This site asks a binder to cover exposed nonpolar side chains, including methionine, phenylalanine and leucine, while accommodating the lysines, arginines and polar groups scattered among them. The target is an HTH MarR-type domain-containing protein from Bacillaceae, and the binder is a 79-residue minibinder. Every structure and effect described here is computed, and none comes from a binding measurement.

Target sequence: MEGIGKEIMYSVFRMQKALYRLVREDAARVGITEVQLMILYTLLKKENIRLNDLAEKLNLSNSNVSGTVDRLVSAGLVARETSKQDRRAVVLSLTDRGRQAIQEAFNHESVLRKRLKRIEETFKEEEILQYLSIQQKMKDILLGEE

Starting binder: SIIEEFIEEAREYAEKDPFLSRLVDELEQAELENLPQKIIEVQEEIGRSDSPGKLSVLIVLQRLGIVAEVEVEDAAAAQ

Computed backbone of the complex, before any changes:
Amino acid sequence: MEGIGKEIMYSVFRMQKALYRLVREDAARVGITEVQLMILYTLLKKENIRLNDLAEKLNLSNSNVSGTVDRLVSAGLVARETSKQDRRAVVLSLTDRGRQAIQEAFNHESVLRKRLKRIEETFKEEEILQYLSIQQKMKDILLGEE
Amino acid sequence: SIIEEFIEEAREYAEKDPFLSRLVDELEQAELENLPQKIIEVQEEIGRSDSPGKLSVLIVLQRLGIVAEVEVEDAAAAQ
Repeated sequence: MEGIGKEIMYSVFRMQKALYRLVREDAARVGITEVQLMILYTLLKKENIRLNDLAEKLNLSNSNVSGTVDRLVSAGLVARETSKQDRRAVVLSLTDRGRQAIQEAFNHESVLRKRLKRIEETFKEEEILQYLSIQQKMKDILLGEE
Repeated sequence: SIIEEFIEEAREYAEKDPFLSRLVDELEQAELENLPQKIIEVQEEIGRSDSPGKLSVLIVLQRLGIVAEVEVEDAAAAQ
């Protein structure tokens, strides 16, 4: 039975690979990497995130992530500020240029959006909703949150 | 193989970067039983660099490291 569990894990990794390739294509149109675009999107959803929280989300060390963040700050896409509640904490937020880069990456030319649209058109809505339900349950099990 | 798929993914991110490409070559040349340790060494070397693609490759190597450990264990059990 360990074969089914392994196949589930590999299937998830292959799906992630497919998604990252599409994100990379869209990111390239705005002159950034897929990781940089994912960082911008993270900041769009939750502003004033600390550097260490961002690194944790990427499962990387602060030192590995800080250089990429420095490049985003230098490019004017991210702002780095000192937290009002903890003067030693650095918080990150999205600039207007960063918001624009996300909008351009995911505009009508986005290959990710086009491929997701094709998936929506290929399957019945109830099939997609069932898949998402199963995926959520698997995620809860993997995280020990059931 | 699944390992070859992830090495190829890392190579796509390492494309046009001679430093990253050389390290991916070292992973591709490693024997399976040595691959988990080689991945750790490559991750450390990439982590010390300023390569623009380093995070992209490091993220792939996290997955490759997991897959390599599983494949080594499966190969050992098959003996």

The binder engages the target mainly through its helices 1 and 4. Each mutant is built on, and compared with, the best design so far.

## Mutant 1

The changes are Phe6→Trp, Gly47→Ser and Val70→Tyr. Phe6 rests on target Phe13, Gly47 grazes target Asn64, and Val70 touches target Lys6. Predicted affinity decreases. Trp6 additionally reaches target Lys17, Ser47 hydrogen-bonds to target Asn64, and Tyr70 adds target Met9, so the contacts do not explain the loss.

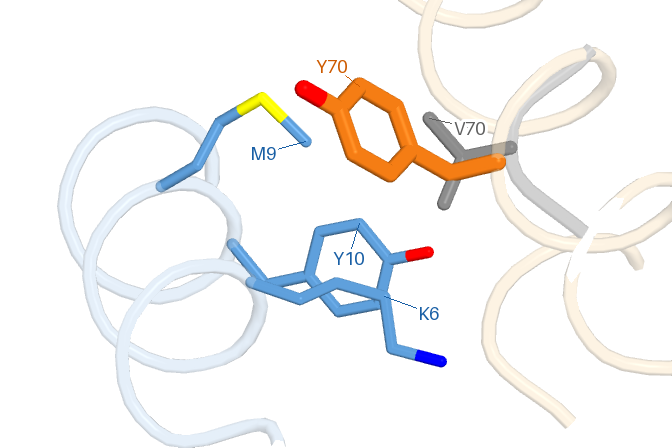
Val70→Tyr near target Lys6, Met9 and Tyr10, with the old side chain gray, the new one orange and target residues blue. Only one of the repeated predictions is pictured each time, with dashes for its possible hydrogen bonds; the text goes by what most predictions agree on, which may be fewer bonds.

## Mutant 2

This mutant combines Glu5→Met, Tyr13→Phe and Arg63→Met. Glu5 pairs with target Arg14, Tyr13 lies against target Arg24 and Glu34, and Arg63 against target Phe13 and Gln16. With these introduced, predicted affinity falls sharply. No reliable binding mode emerges; stripping polar groups from both helices may be responsible.

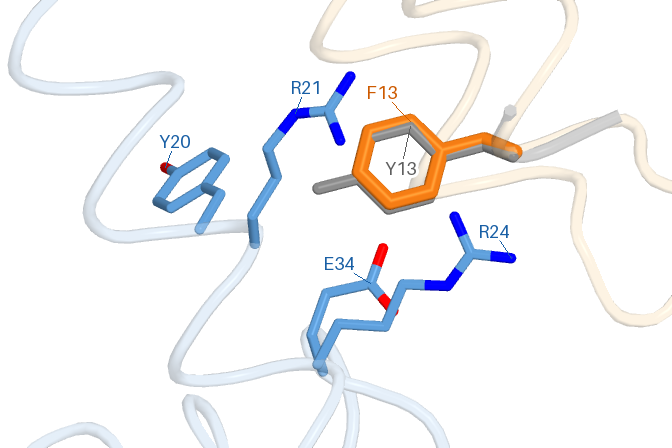
Tyr13→Phe near target Tyr20, Arg21, Arg24 and Glu34.

## Mutant 3

Asp50→Asn and Pro52→Tyr alter a loop, and Val67→Ala alters helix 4. Asp50 has no lasting contact, Pro52 brushes target Arg71, and Val67 touches target Tyr10 and Phe13. The set is predicted to enhance affinity and is carried forward. Asn50 makes a backbone hydrogen bond with target Arg71, Tyr52 leans on target Thr33, and Ala67 keeps only target Tyr10. The loop plausibly supplies extra anchoring, though no change is isolated.

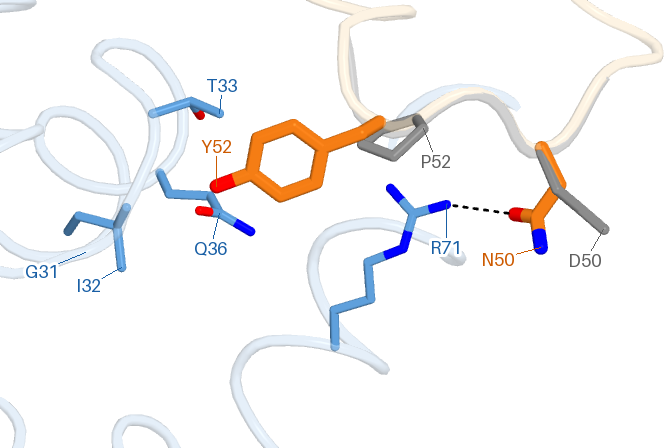
Pro52→Tyr and Asp50→Asn near target Thr33, Gln36 and Arg71.

## Mutant 4

The changes are Asn50→Ser, Gln62→Met and Glu71→Lys. Asn50 bonds to target Arg71, Gln62 to the backbone of target Asn59, and Glu71 to target Lys6 and Tyr10. The modelled association is much weaker. Its geometry is uncertain, but Lys71 could repel target Lys6, and methionine cannot replace glutamine's hydrogen bond.

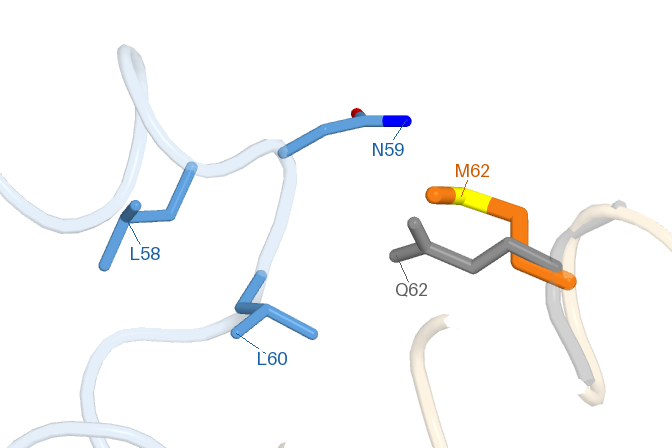
Gln62→Met laid onto the earlier design's pose, near target Leu58, Asn59 and Leu60.

## Mutant 5

Tyr52→Pro accompanies Leu55→Glu. Tyr52 touches target Thr33, while Leu55 nestles among target Val35, Leu60, Asn64 and Thr68. Computed affinity decreases. Glu55 hydrogen-bonds to target Thr68 and pairs with target Arg71 but leaves target Leu60, and binder residues 50 and 52 disengage. The new polar bonds probably cannot repay the lost packing and loop anchoring.

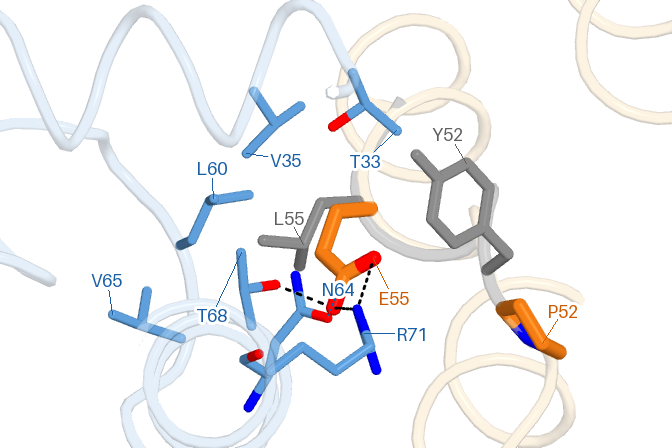
Leu55→Glu and Tyr52→Pro near target Thr33, Val35, Leu60, Thr68 and Arg71.

## Mutant 6

The changes are Glu9→Asp, Gln62→Thr and Ile66→Trp. Glu9 lies along target Lys17, Gln62 bonds to target Asn59, and Ile66 covers target Met9 and Phe13. Predicted affinity falls steeply. Asp9 gains a salt bridge with target Arg21, but Thr62 disengages and Trp66 loses target Met9. Threonine seems too short, and tryptophan poorly shaped.

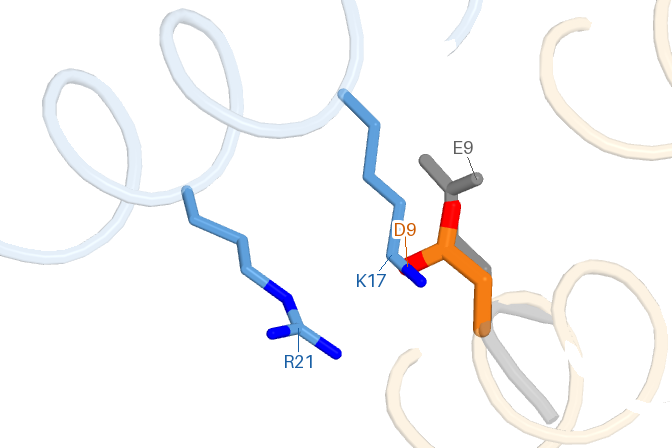
Glu9→Asp near target Lys17 and Arg21.

## Mutant 7

Tyr52→Asp and Val70→Asp replace residues touching target Thr33 and target Met1 and Lys6, respectively. The pair is predicted to reduce affinity. Asp52 pairs with target Arg71, and Asp70 bonds to target Met1, Lys6 and Tyr10, while binder Glu71 loses its bond to target Tyr10. Dehydrating the new carboxylates may cost more than they return.

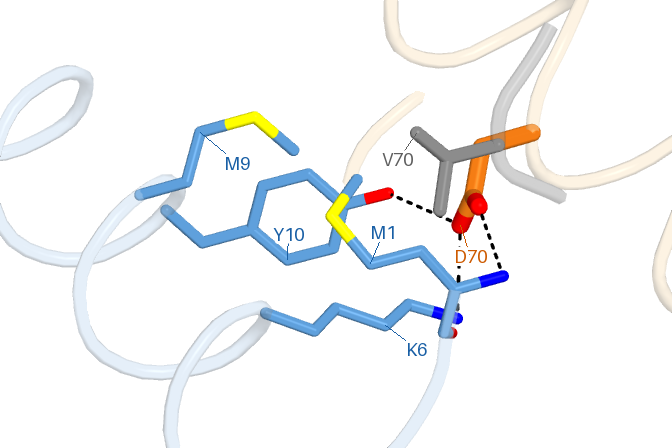
Val70→Asp near target Met1, Lys6, Met9 and Tyr10.

## Mutant 8

The changes are Phe6→Met and Gly53→Ala. Phe6 meets target Phe13, while Gly53, in the loop, has no stable partner. The modelled association is stronger, and both are kept. Met6 retains target Phe13, and Ala53 adds no contact. The contacts leave the gain unexplained; methionine may fit more easily, or alanine may stiffen the loop.

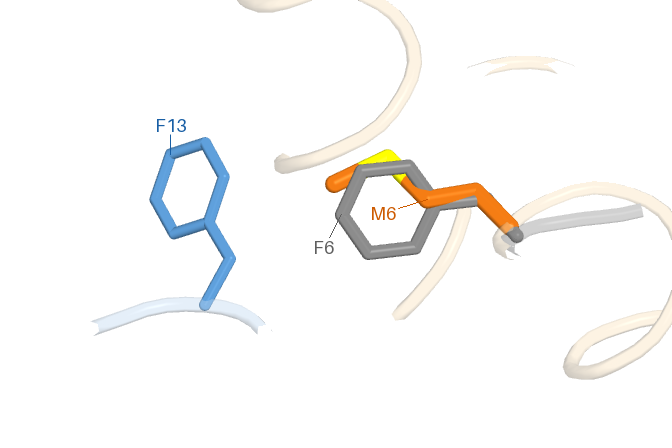
Phe6→Met beside target Phe13.

## Mutant 9

This mutant carries Glu9→Gln, Tyr13→Phe and Leu58→Gln. Glu9 touches target Lys17, Tyr13 now hydrogen-bonds to target Glu34, and Leu58 rests on target Asn64. Predicted affinity decreases greatly. Gln9 bonds to the backbone of target Lys17, but Gln58 only skims target Asn64. Binder Phe13 keeps the ring contacts without the hydrogen bond, suggesting that the hydroxyl matters.

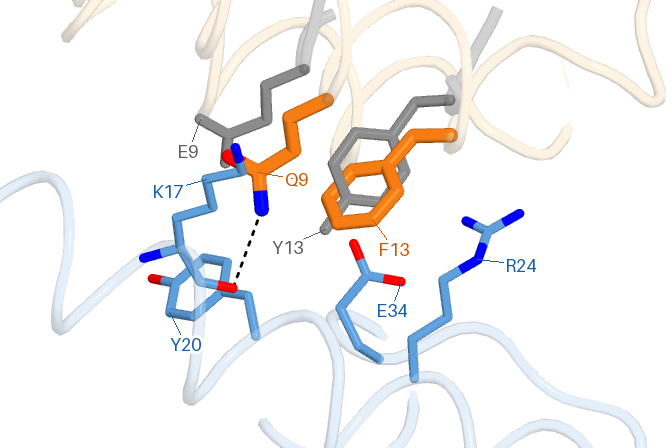
Tyr13→Phe and Glu9→Gln near target Lys17, Tyr20, Arg24 and Glu34.

## Mutant 10

The changes are Glu9→Asn, Tyr13→His and Ser51→Glu. Glu9 contacts target Lys17, Tyr13 target Arg24 and Glu34, and Ser51 has a backbone hydrogen bond with target Arg71. Computed affinity falls sharply. The binder cannot be placed reliably; the shorter helix 1 side chains may fail to reach their partners.

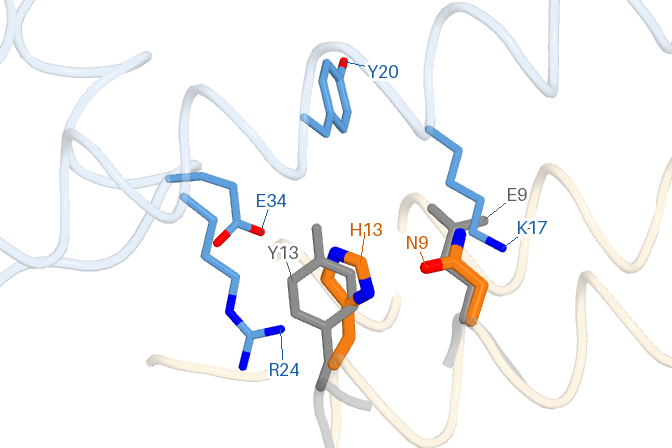
Tyr13→His and Glu9→Asn laid onto the earlier design's pose, near target Lys17, Arg24 and Glu34.

## Mutant 11

Gln62→Leu and Asp74→Tyr replace residues that hydrogen-bond to the target backbone at Asn59 and Met1, respectively; Asp74 also pairs with target Lys6. The combination is predicted to reduce affinity. Leu62 still touches target Asn59, and Tyr74 lies against target Gly3 and Lys6, but simple packing seems a poor substitute for those polar bonds.

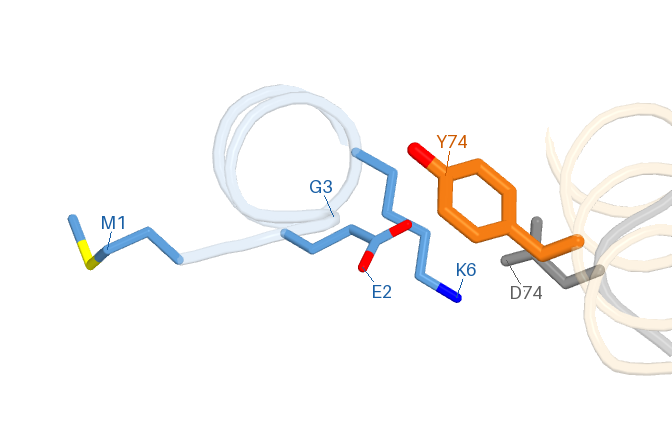
Asp74→Tyr near target Met1, Glu2, Gly3 and Lys6.

## Mutant 12

The changes are Tyr13→Ala, Leu58→Met and Gln62→Leu, at residues contacting target Arg24 and Glu34, target Asn64, and target Asn59, respectively. The modelled association is far weaker. No dependable arrangement is found. Since Leu62 permits one in mutant 11, losing the tyrosine is a plausible contributor.

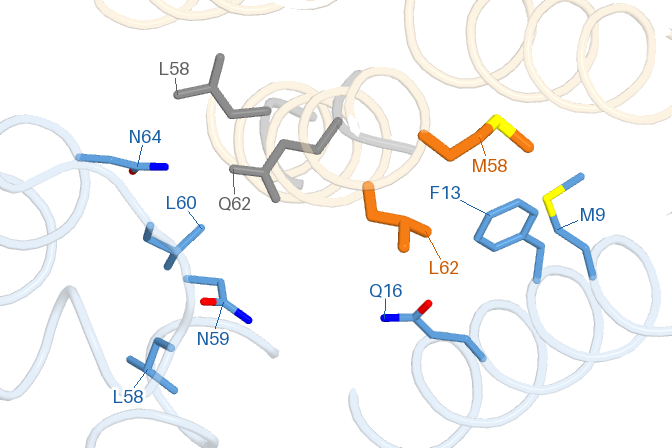
Gln62→Leu and Leu58→Met near target Asn59, Leu60 and Asn64.

## Mutant 13

This mutant combines Met6→Tyr, Lys54→His and Arg63→Tyr. Met6 and Arg63 both touch target Phe13, Arg63 also meets target Gln16, and Lys54 meets target Asn64. Predicted affinity decreases greatly. Both tyrosines contact target Phe13 and helix 1 gains salt bridges, but His54 and binder residues 50 and 52 lose their partners. The added rings may shift the binder.

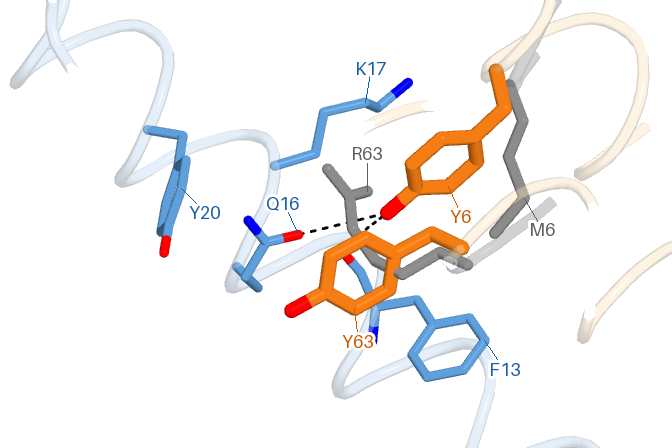
Arg63→Tyr and Met6→Tyr near target Phe13, Gln16, Lys17 and Tyr20.

## Mutant 14

Glu9→Asp, Tyr13→Ser and Gln62→Thr shorten residues contacting target Lys17, target Arg24 and Glu34, and target Asn59, respectively. Computed affinity falls steeply. Asp9 forms a salt bridge with target Lys17, but Ser13 scarcely reaches target Arg24 and Thr62 disengages. A hydroxyl on a short side chain apparently replaces neither tyrosine nor glutamine.

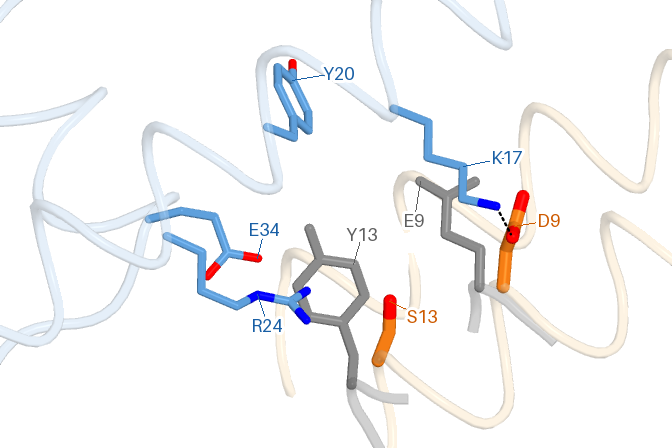
Tyr13→Ser and Glu9→Asp near target Lys17, Tyr20, Arg24 and Glu34.

## Mutant 15

The changes are Lys54→Val, Leu55→His and Asp74→His. Lys54 touches target Asn64, Leu55 sits against target Val35 and Leu60, and Asp74 bonds to target Met1 and Lys6. The set is predicted to reduce affinity severely. The complex is poorly defined, perhaps because both ends of helix 4 lose their grip.

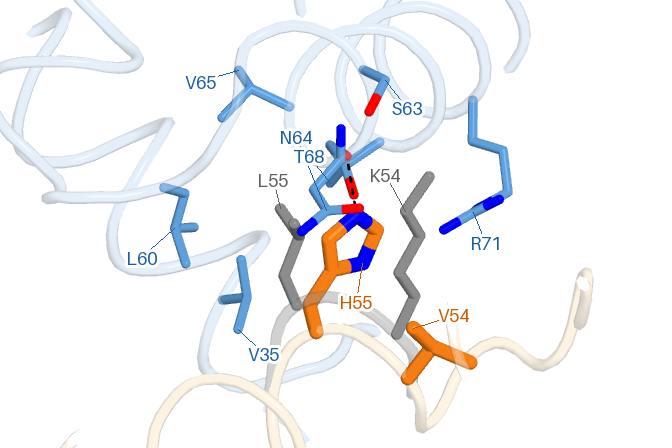
Leu55→His and Lys54→Val near target Val35, Leu60, Asn64 and Thr68.

## Mutant 16

Leu58→Met, Ile66→Gly and Ala67→Leu all lie on helix 4. Leu58 touches target Asn64, Ile66 target Met9 and Phe13, and Ala67 target Tyr10. The modelled association is much weaker. Leu67 adds target Phe13, but Met58 makes only glancing contact and Gly66 none that lasts. Glycine probably leaves a gap and loosens the helix.

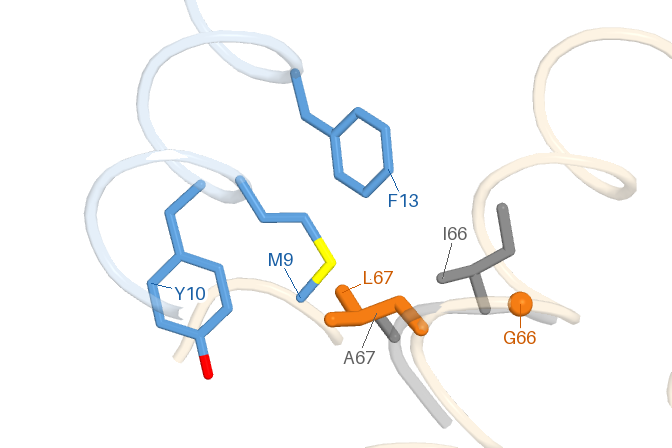
Ala67→Leu and Ile66→Gly near target Met9, Tyr10 and Phe13.

## Mutant 17

The changes are Ile39→Val, Arg63→Lys and Val72→Ala. Only Arg63 has steady partners, target Phe13 and Gln16. Predicted affinity increases, and all three are kept. Lys63 preserves that packing and hydrogen-bonds to target Gln16. This may help, although Val39 and Ala72, still without contacts, could act through the fold.

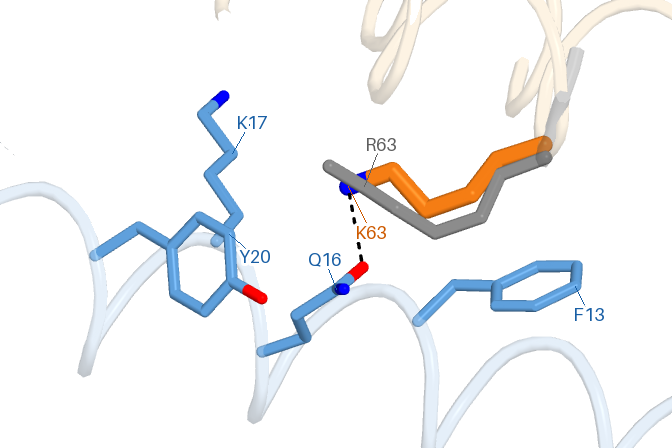
Arg63→Lys near target Phe13, Gln16, Lys17 and Tyr20.

## Mutant 18

This mutant carries Glu5→Lys, Lys54→Arg and Glu71→Pro. Glu5 pairs with target Arg14, Lys54 touches target Asn64, and Glu71 bonds to target Lys6 and Tyr10. Predicted affinity falls sharply. No trustworthy placement results. Lys5 could repel target Arg14, while proline removes a salt bridge and may distort helix 4.

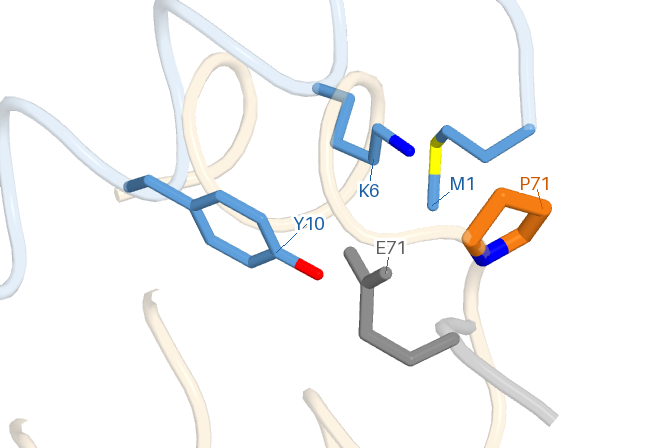
Glu71→Pro laid onto the earlier design's pose, near target Met1, Lys6 and Tyr10.

## The resulting design

The best design is mutant 17, which also carries the changes from mutants 3 and 8. Its interface is confidently modelled, and it is predicted to bind far better than the start.

Final binder: SIIEEMIEEAREYAEKDPFLSRLVDELEQAELENLPQKVIEVQEEIGRSNSYAKLSVLIVLQKLGIAAEVEAEDAAAAQ

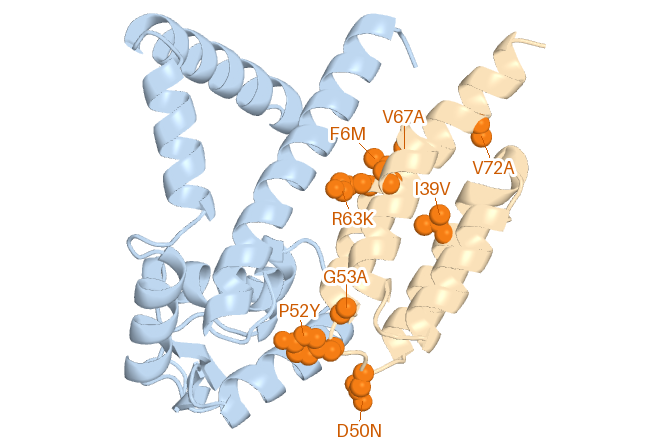
The final complex, with the target pale blue, the binder pale orange and side chains that differ from the start as orange spheres.

## What this target wants

Because changes come in groups, individual preferences are inferences. The predictions favor aliphatic binder side chains on the nonpolar patches: Leu55 and Ile59 at target Val35 and Leu60, and Met6 and Ile66 at target Phe13. They also favor polar groups with enough reach: binder Tyr13 at target Glu34, Gln62 at the target Asn59 backbone, and Lys63 at target Gln16. Binder acids at 5, 12, 71 and 74 meet target Arg14, Arg21 and Lys6, while Asn50 and Tyr52 extend the interface to target Arg71 and Thr33.

The predictions argue against replacing binder Tyr13 or Gln62, removing or reversing those acidic charges, crowding target Phe13 with larger rings, and putting glycine or proline into helix 4. They also disfavor trading existing packing at binder positions 52, 55 and 70 for new salt bridges.